The binder covered a mostly helical surface of Speckle-type POZ protein-like A from Caerostris extrusa, where leucines and other nonpolar side chains lay among tyrosines, threonines, an arginine and a lysine.

Target sequence: MEVPILRAMLHHTYTGTIESLNIESAGDLLVAADKYQLEDLKRVCCNFLKKNVAVKNVLSILNLGHLHDQDLKEHAMNCICRTCDRFADLEETHEWKTMKEEMPHLAMDVLASLVKSK

Starting minibinder, 92 residues: GEEEREEAEERIIRKLIRLAKAIRALIRRHRDDHDHDDDDVRALVSAFEALFRRVARVFPEERVGEEFEDLDVEVYEEFRRLERELRALIAR

Modelled complex:
């Protein structure tokens, strides 16, 4: 675990606050919060990620939800389905190609959800 | 080996989390009791942050086997000291 993530985790644990988050730090902190069963911190991280979903990061957030939080996974999946016109853009991304290679079951879940959404 | 080091790291982190949770509970109790400027609570928070800084110097990027073992002992001793101080504050 990186020292900045450990600091943020402990700081939240005794203060109830986080000074700042970005997509990368919220993802790393979510992994740590899930590992150490810090439910309040996990919810803070998931809420930040849900508020900041964009086309460029939605597959990363989907993967974090798949591994760590079902509600986050469902939110990311819904975002993909709402923007299905733009899924052709996602198919060309390195992230999609990586997901197909490393997590083929999750990639199939995305495709199945797109079919069902319309 | 590596697995034993990872287990020792998790033990240290879980101790720090336990202390942090207890400190937060104490801070919340002071706010509810209208005793908001307790120097003892501020000293406890400062001591916890100093303990974290000691852990951060060795934890994970610069750790060498012997330095980590020495750190584990030092962290345990300081953790025990902070637990005693915390219990004393709660008991008053």

The binder's first helix ran from target Lys35 and Tyr36 to target Tyr14, while its second met target Val3, Leu6, Arg7, Leu10 and Tyr14. All structures and outcomes here were computed, not measured. Every edit was made in the binder, and each candidate was built on and compared with the best design so far.

## Candidate 1

With Arg14Gln, Lys21Phe and Val45Ala, the modelled interface deteriorated sharply. Binder Arg14 had rested on target Tyr36 and Lys21 on target Thr13, while Val45 had grazed target Tyr14. The candidate could not be placed reliably, leaving the cause unclear.

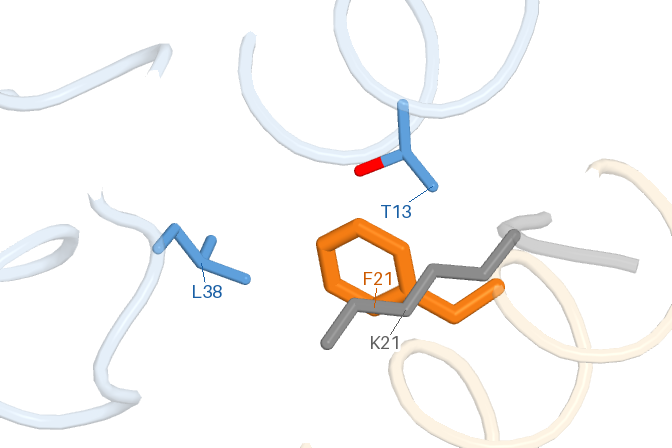
Lys21Phe near target Thr13 and Leu38, with the old side chain gray, the new one orange and target residues blue. Here and below, any dashes link polar atoms that lie close in one sampled model; the text counts only contacts that most of the models share.

## Candidate 2

Leu16Asp, Lys21Arg and Pro60Leu made the modelled interface much worse, and no dependable pose emerged. The original residues had touched target Leu10, Thr13 and Val3, respectively. Burying a charged aspartate against leucine was plausibly costly, though that edit was not tested alone.

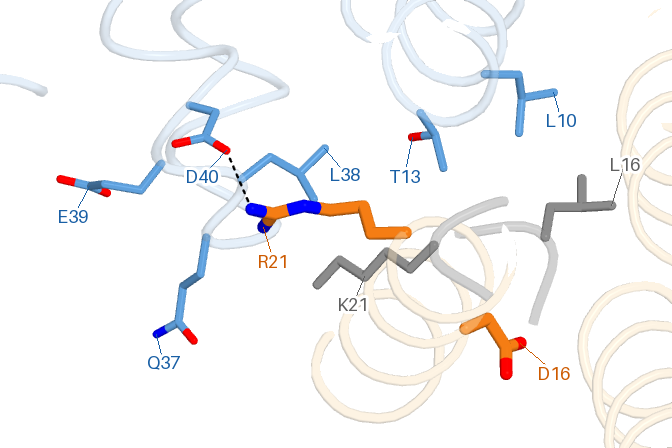
Lys21Arg and Leu16Asp, with target Leu10, Thr13 and Leu38.

## Candidate 3

Glu10Asp, Arg24Gly and Ile27Arg improved the modelled interface and were carried forward. Binder position 10 traded a salt bridge with target Lys35 for a hydrogen bond to target Tyr36. Glycine gave up most of the old arginine's contact with target Tyr14. However, binder Arg27 hydrogen-bonded to that tyrosine's backbone and lay against target Thr15, whereas isoleucine had only brushed the tyrosine. One arginine may thus have taken over from another.

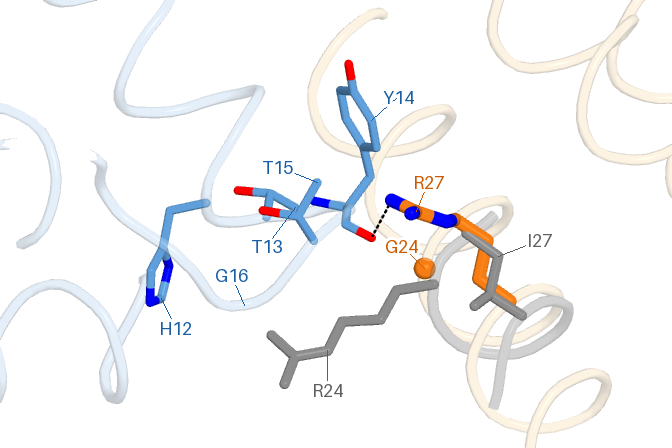
Arg24Gly and Ile27Arg beside target Thr13, Tyr14 and Thr15.

## Candidate 4

After Ile13Met and Ala20Lys, the modelled interface deteriorated greatly, with no trustworthy placement. Binder Ile13 had sat against target Leu6 and Tyr36, and Ala20 against target Thr13 and Tyr14. A long, charged lysine may have fitted poorly where a methyl group had sufficed.

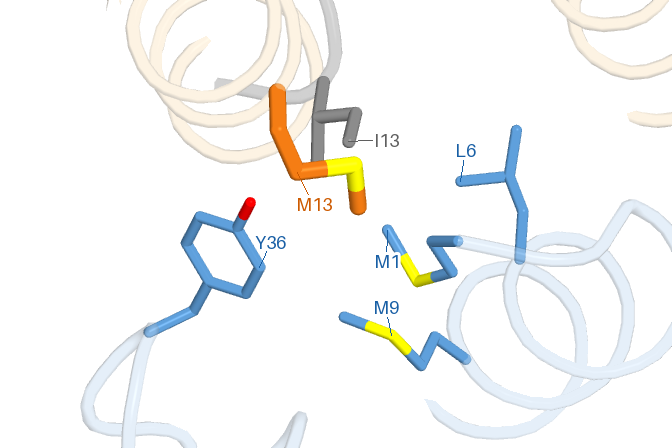
Ile13Met among target Met1, Leu6, Met9 and Tyr36.

## Candidate 5

Ala20Pro, Arg27Lys and Phe59His caused a large deterioration of the modelled interface. The replaced residues had contacted target Thr13, Tyr14, Thr15 and Leu6, and the new pose was too uncertain to interpret. Proline lacks the backbone hydrogen-bond donor that a helix uses, so it may have distorted the binder's first helix.

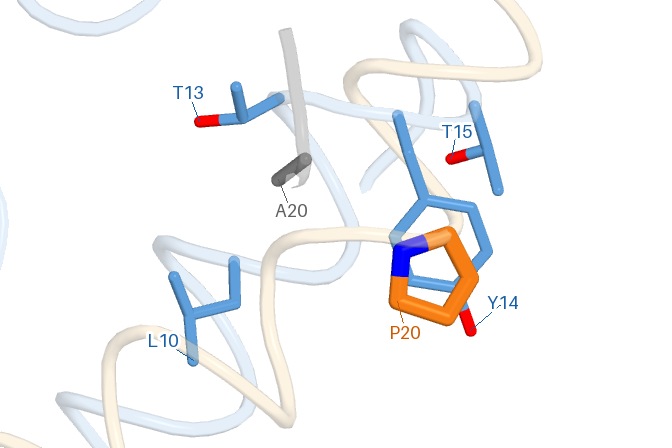
Ala20Pro laid onto the earlier design's pose, near target Leu10, Thr13 and Tyr14.

## Candidate 6

With Ile17Val, Arg53Glu and Val58Arg, the modelled interface improved, and all three were kept. Binder position 53, previously without a steady partner, formed a salt bridge with target Arg7, making charge complementarity a likely contributor. The smaller Val17 retained target Tyr36 but lost target Met9 and Leu38, while position 58 still made no lasting contact. Binder Glu49 also settled against target Tyr14.

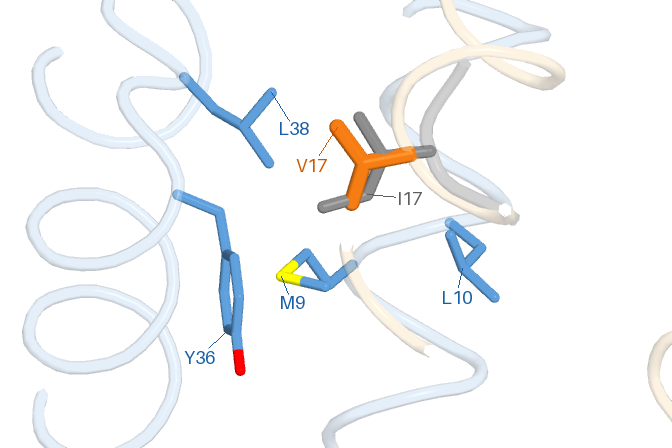
Ile17Val with target Met9, Leu10, Tyr36 and Leu38.

## Candidate 7

Ile13Val, Phe48Ile and Glu49His left the modelled interface far worse. Binder positions 13 and 49 kept their partners, but Ile48 lost the phenylalanine's contacts with target Leu10 and Tyr14. The ring's reach probably mattered, although the other edits could have contributed.

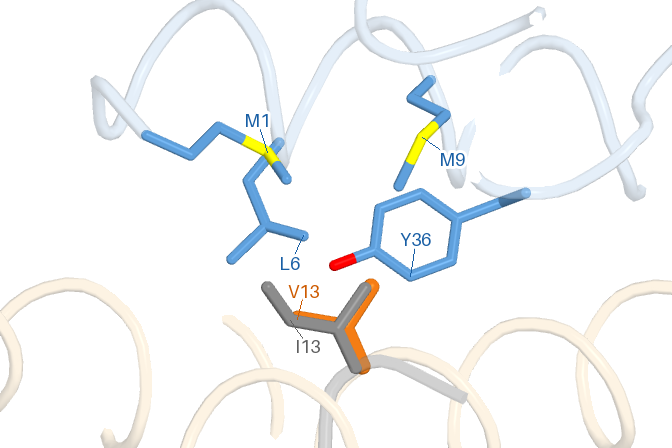
Ile13Val near target Leu6 and Tyr36.

## Candidate 8

His36Pro and Pro60Glu brought an improvement in the modelled interface, and both were retained. Binder Pro60 had by then lost steady contact with target Val3, and glutamate restored it. Binder Ile13 also reached target Met1, whose backbone gained a hydrogen bond from binder Arg63. Removing a helical proline may have helped the second helix settle. Binder position 36, in a loop, had no steady target contact before or after.

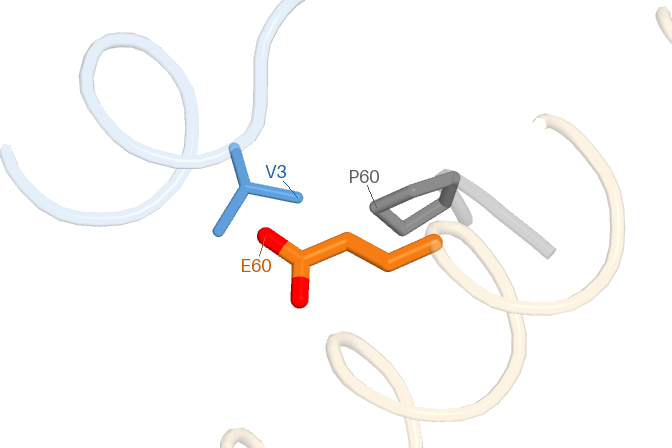
Pro60Glu beside target Val3.

## Candidate 9

Under Ile13Lys, Glu53Asp and Glu60Lys, the modelled interface deteriorated. Binder Asp53 preserved the salt bridge to target Arg7, and Lys13 still met target Met1, Leu6 and Tyr36, though its charge probably suited them poorly. Binder Lys60 lost target Val3, and Arg63 lost its bond to target Met1.

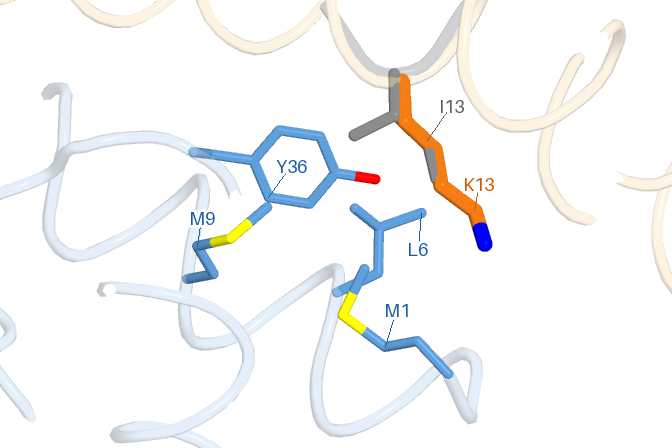
Ile13Lys among target Met1, Leu6 and Tyr36.

## Candidate 10

Phe52Trp, Glu53Lys and Glu60Trp left the modelled interface essentially unchanged and were not kept. The salt bridge to target Arg7 vanished, and binder positions 13, 52 and 59 lost target Leu6. In apparent compensation, binder Trp60 covered target Val3 and Leu6, and Lys21 reached target Leu38. Binder Trp60 and Glu9 also replaced Arg63 in bonding to the backbone of target Met1.

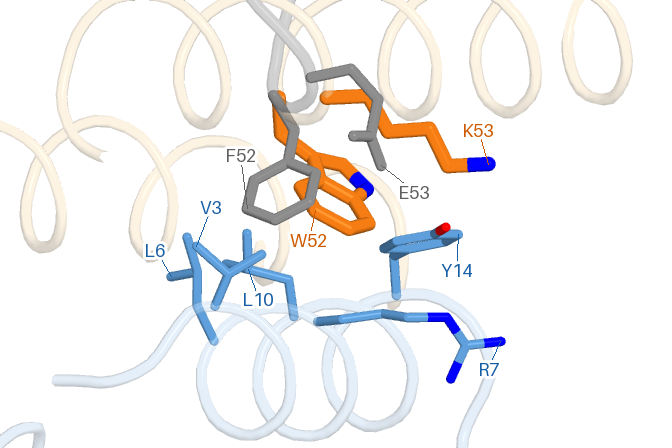
Phe52Trp and Glu53Lys with target Leu6, Arg7 and Leu10.

## Candidate 11

With Asp10Glu, Ile13Thr and Glu53Arg, the modelled interface held about level, so the best design so far stood. Binder Asp10 by then engaged both target Lys35 and Tyr36, whereas glutamate kept only the lysine salt bridge. Binder Thr13 retained only target Tyr36, and Arg53 lost target Arg7. The contacts did not explain why these losses were tolerated.

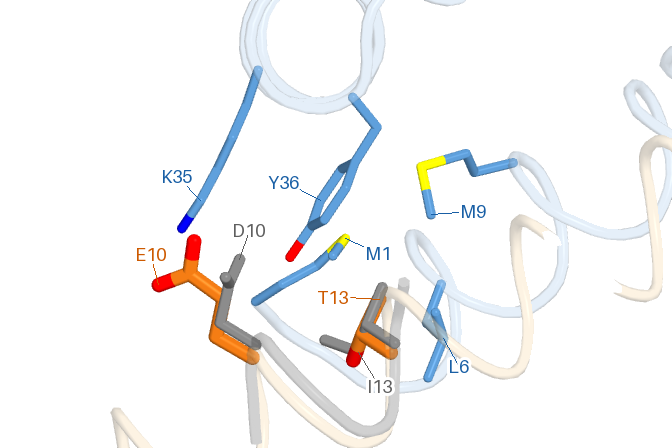
Ile13Thr and Asp10Glu near target Leu6, Lys35 and Tyr36.

## Candidate 12

Lys21Thr, Gly24Glu and Phe52Tyr worsened the modelled interface. Binder Thr21 only skimmed target Thr13, where lysine had rested, while Glu24 gained contact with target Tyr14. Binder Tyr52 kept target Arg7 and Leu10 but exchanged Leu6 for Tyr14, perhaps shifting to accommodate its polar hydroxyl.

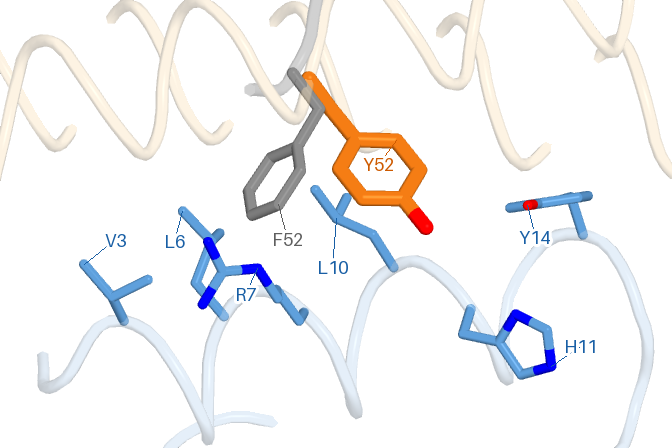
Phe52Tyr among target Leu6, Arg7, Leu10 and Tyr14.

## Candidate 13

Following Gly24His and Glu53Tyr, the modelled interface deteriorated. Histidine lay against target Tyr14 and bonded to its backbone, where glycine had hardly touched, and binder Arg63 gained a salt bridge to target Glu2. Binder Tyr53 replaced the salt bridge to target Arg7 with a hydrogen bond. Since other candidates had tolerated losing that bridge, the contacts gave no clear explanation.

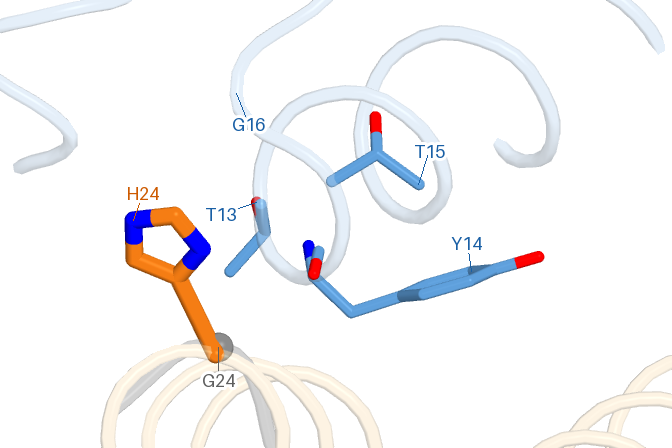
Gly24His beside target Thr13, Tyr14 and Thr15.

## Candidate 14

Ile23Val and Glu49Asp produced a steep deterioration in the modelled interface. Each shortened a side chain facing target Tyr14. Valine still touched it, while aspartate kept the hydrogen bond but lost the packing. Binder Ala56 also lost target Val3. The fit around this tyrosine appeared sensitive to side-chain length.

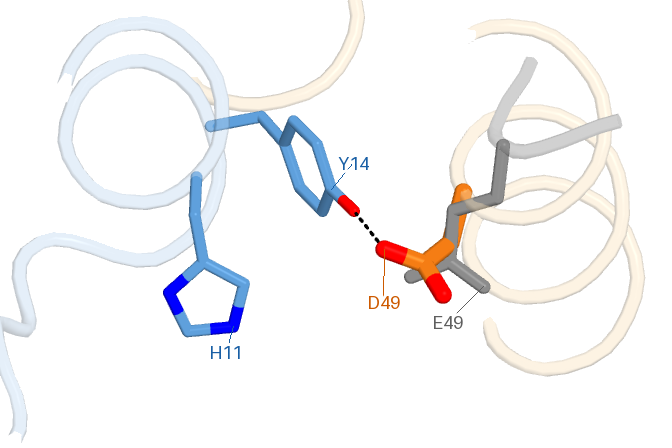
Glu49Asp with target His11 and Tyr14.

## Candidate 15

With Ala20Trp and Ile23Trp, the modelled interface worsened. Both rings touched target Tyr14, and position 20 exchanged target Thr13 for Leu10. Binder Arg27 and Glu49 lost their hydrogen bonds to the tyrosine and Phe48 lost contact with it, suggesting that the added bulk crowded out established partners.

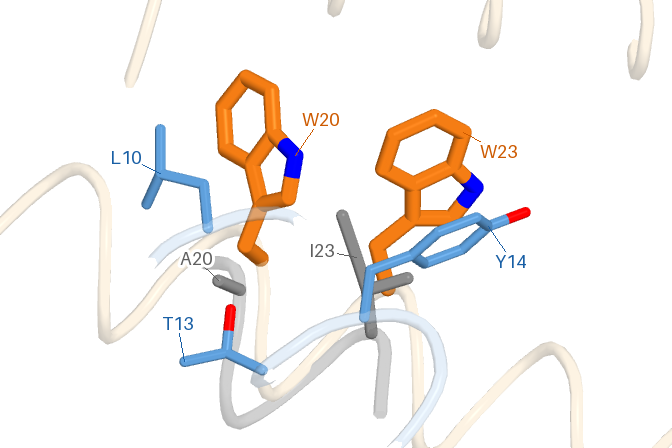
Ala20Trp and Ile23Trp near target Leu10, Thr13 and Tyr14.

## Candidate 16

Arg14Met, Ala20His and Phe52Tyr made the modelled interface deteriorate severely, leaving no reliable pose. The old residues had spanned the site, touching target Tyr36, Tyr14 and Leu6 among others. Replacing binder Ala20 was again a plausible cause, but was not isolated.

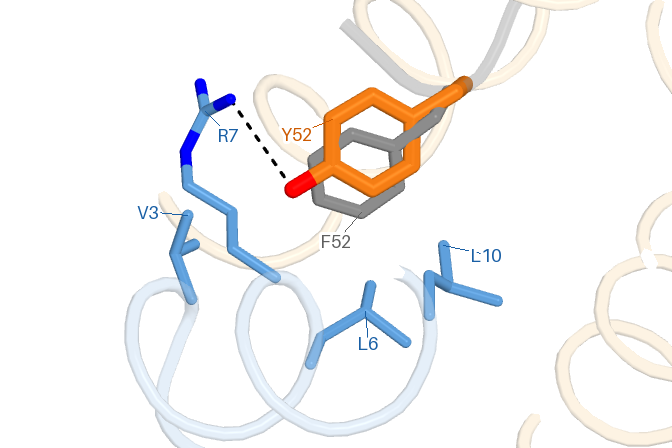
Phe52Tyr with target Val3, Leu6, Arg7 and Leu10.

## Candidate 17

After Arg14Asp, Arg28Glu and Phe52Ala, the modelled interface deteriorated. Binder Asp14 still rested on target Tyr36, and position 28 remained without a steady partner. Binder Ala52 only grazed target Leu10, whereas phenylalanine had covered target Leu6, Arg7 and Leu10, so lost packing was the likeliest cause.

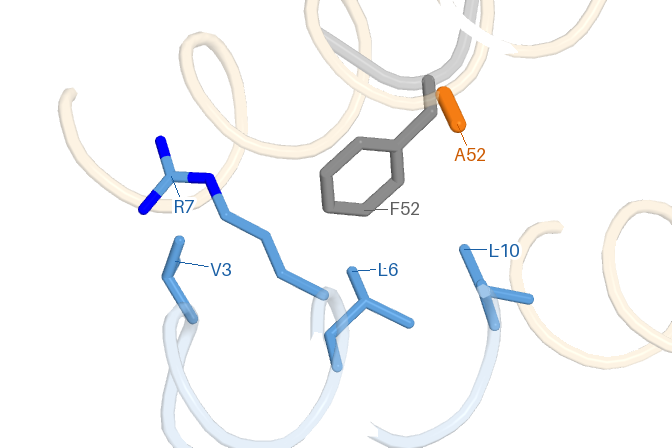
Phe52Ala beside target Leu6, Arg7 and Leu10.

## What the predictions favored

Candidate 8 was the best overall, with a confidently modelled interface far better than the starting one. It carried Glu10Asp, Ile17Val, Arg24Gly, Ile27Arg, His36Pro, Arg53Glu, Val58Arg and Pro60Glu.

Final sequence: GEEEREEAEDRIIRKLVRLAKAIGALRRRHRDDHDPDDDDVRALVSAFEALFERVARRFEEERVGEEFEDLDVEVYEEFRRLERELRALIAR

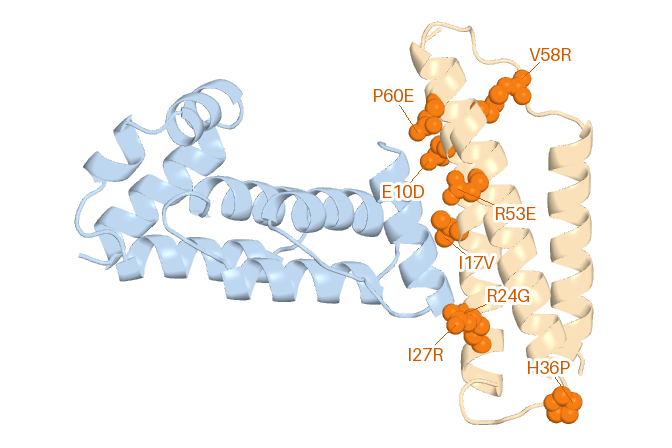
The final complex, with the target pale blue, the binder pale orange and side chains that differ from the start as orange spheres.

Because edits came in groups, preferences at single positions remained inferences. The predictions favored a nonpolar center, with binder Ile13, Leu16, Val17, Phe48, Phe52 and Phe59 covering target Leu6, Leu10 and Tyr36. Around target Tyr14, they favored small residues at binder positions 20 and 24, packing from Ile23, and the hydrogen-bonding reach of Arg27 and Glu49. At the edges, acids at binder positions 10 and 53 complemented target Lys35 and Arg7, although the latter bridge was dispensable in some combinations, while binder Glu60 and Arg63 engaged the start of the target chain.

The predictions disfavored candidates that put charge at binder positions 13 or 16, removed the rings at 48 or 52, replaced Ala20, or shortened Ile23 and Glu49 together.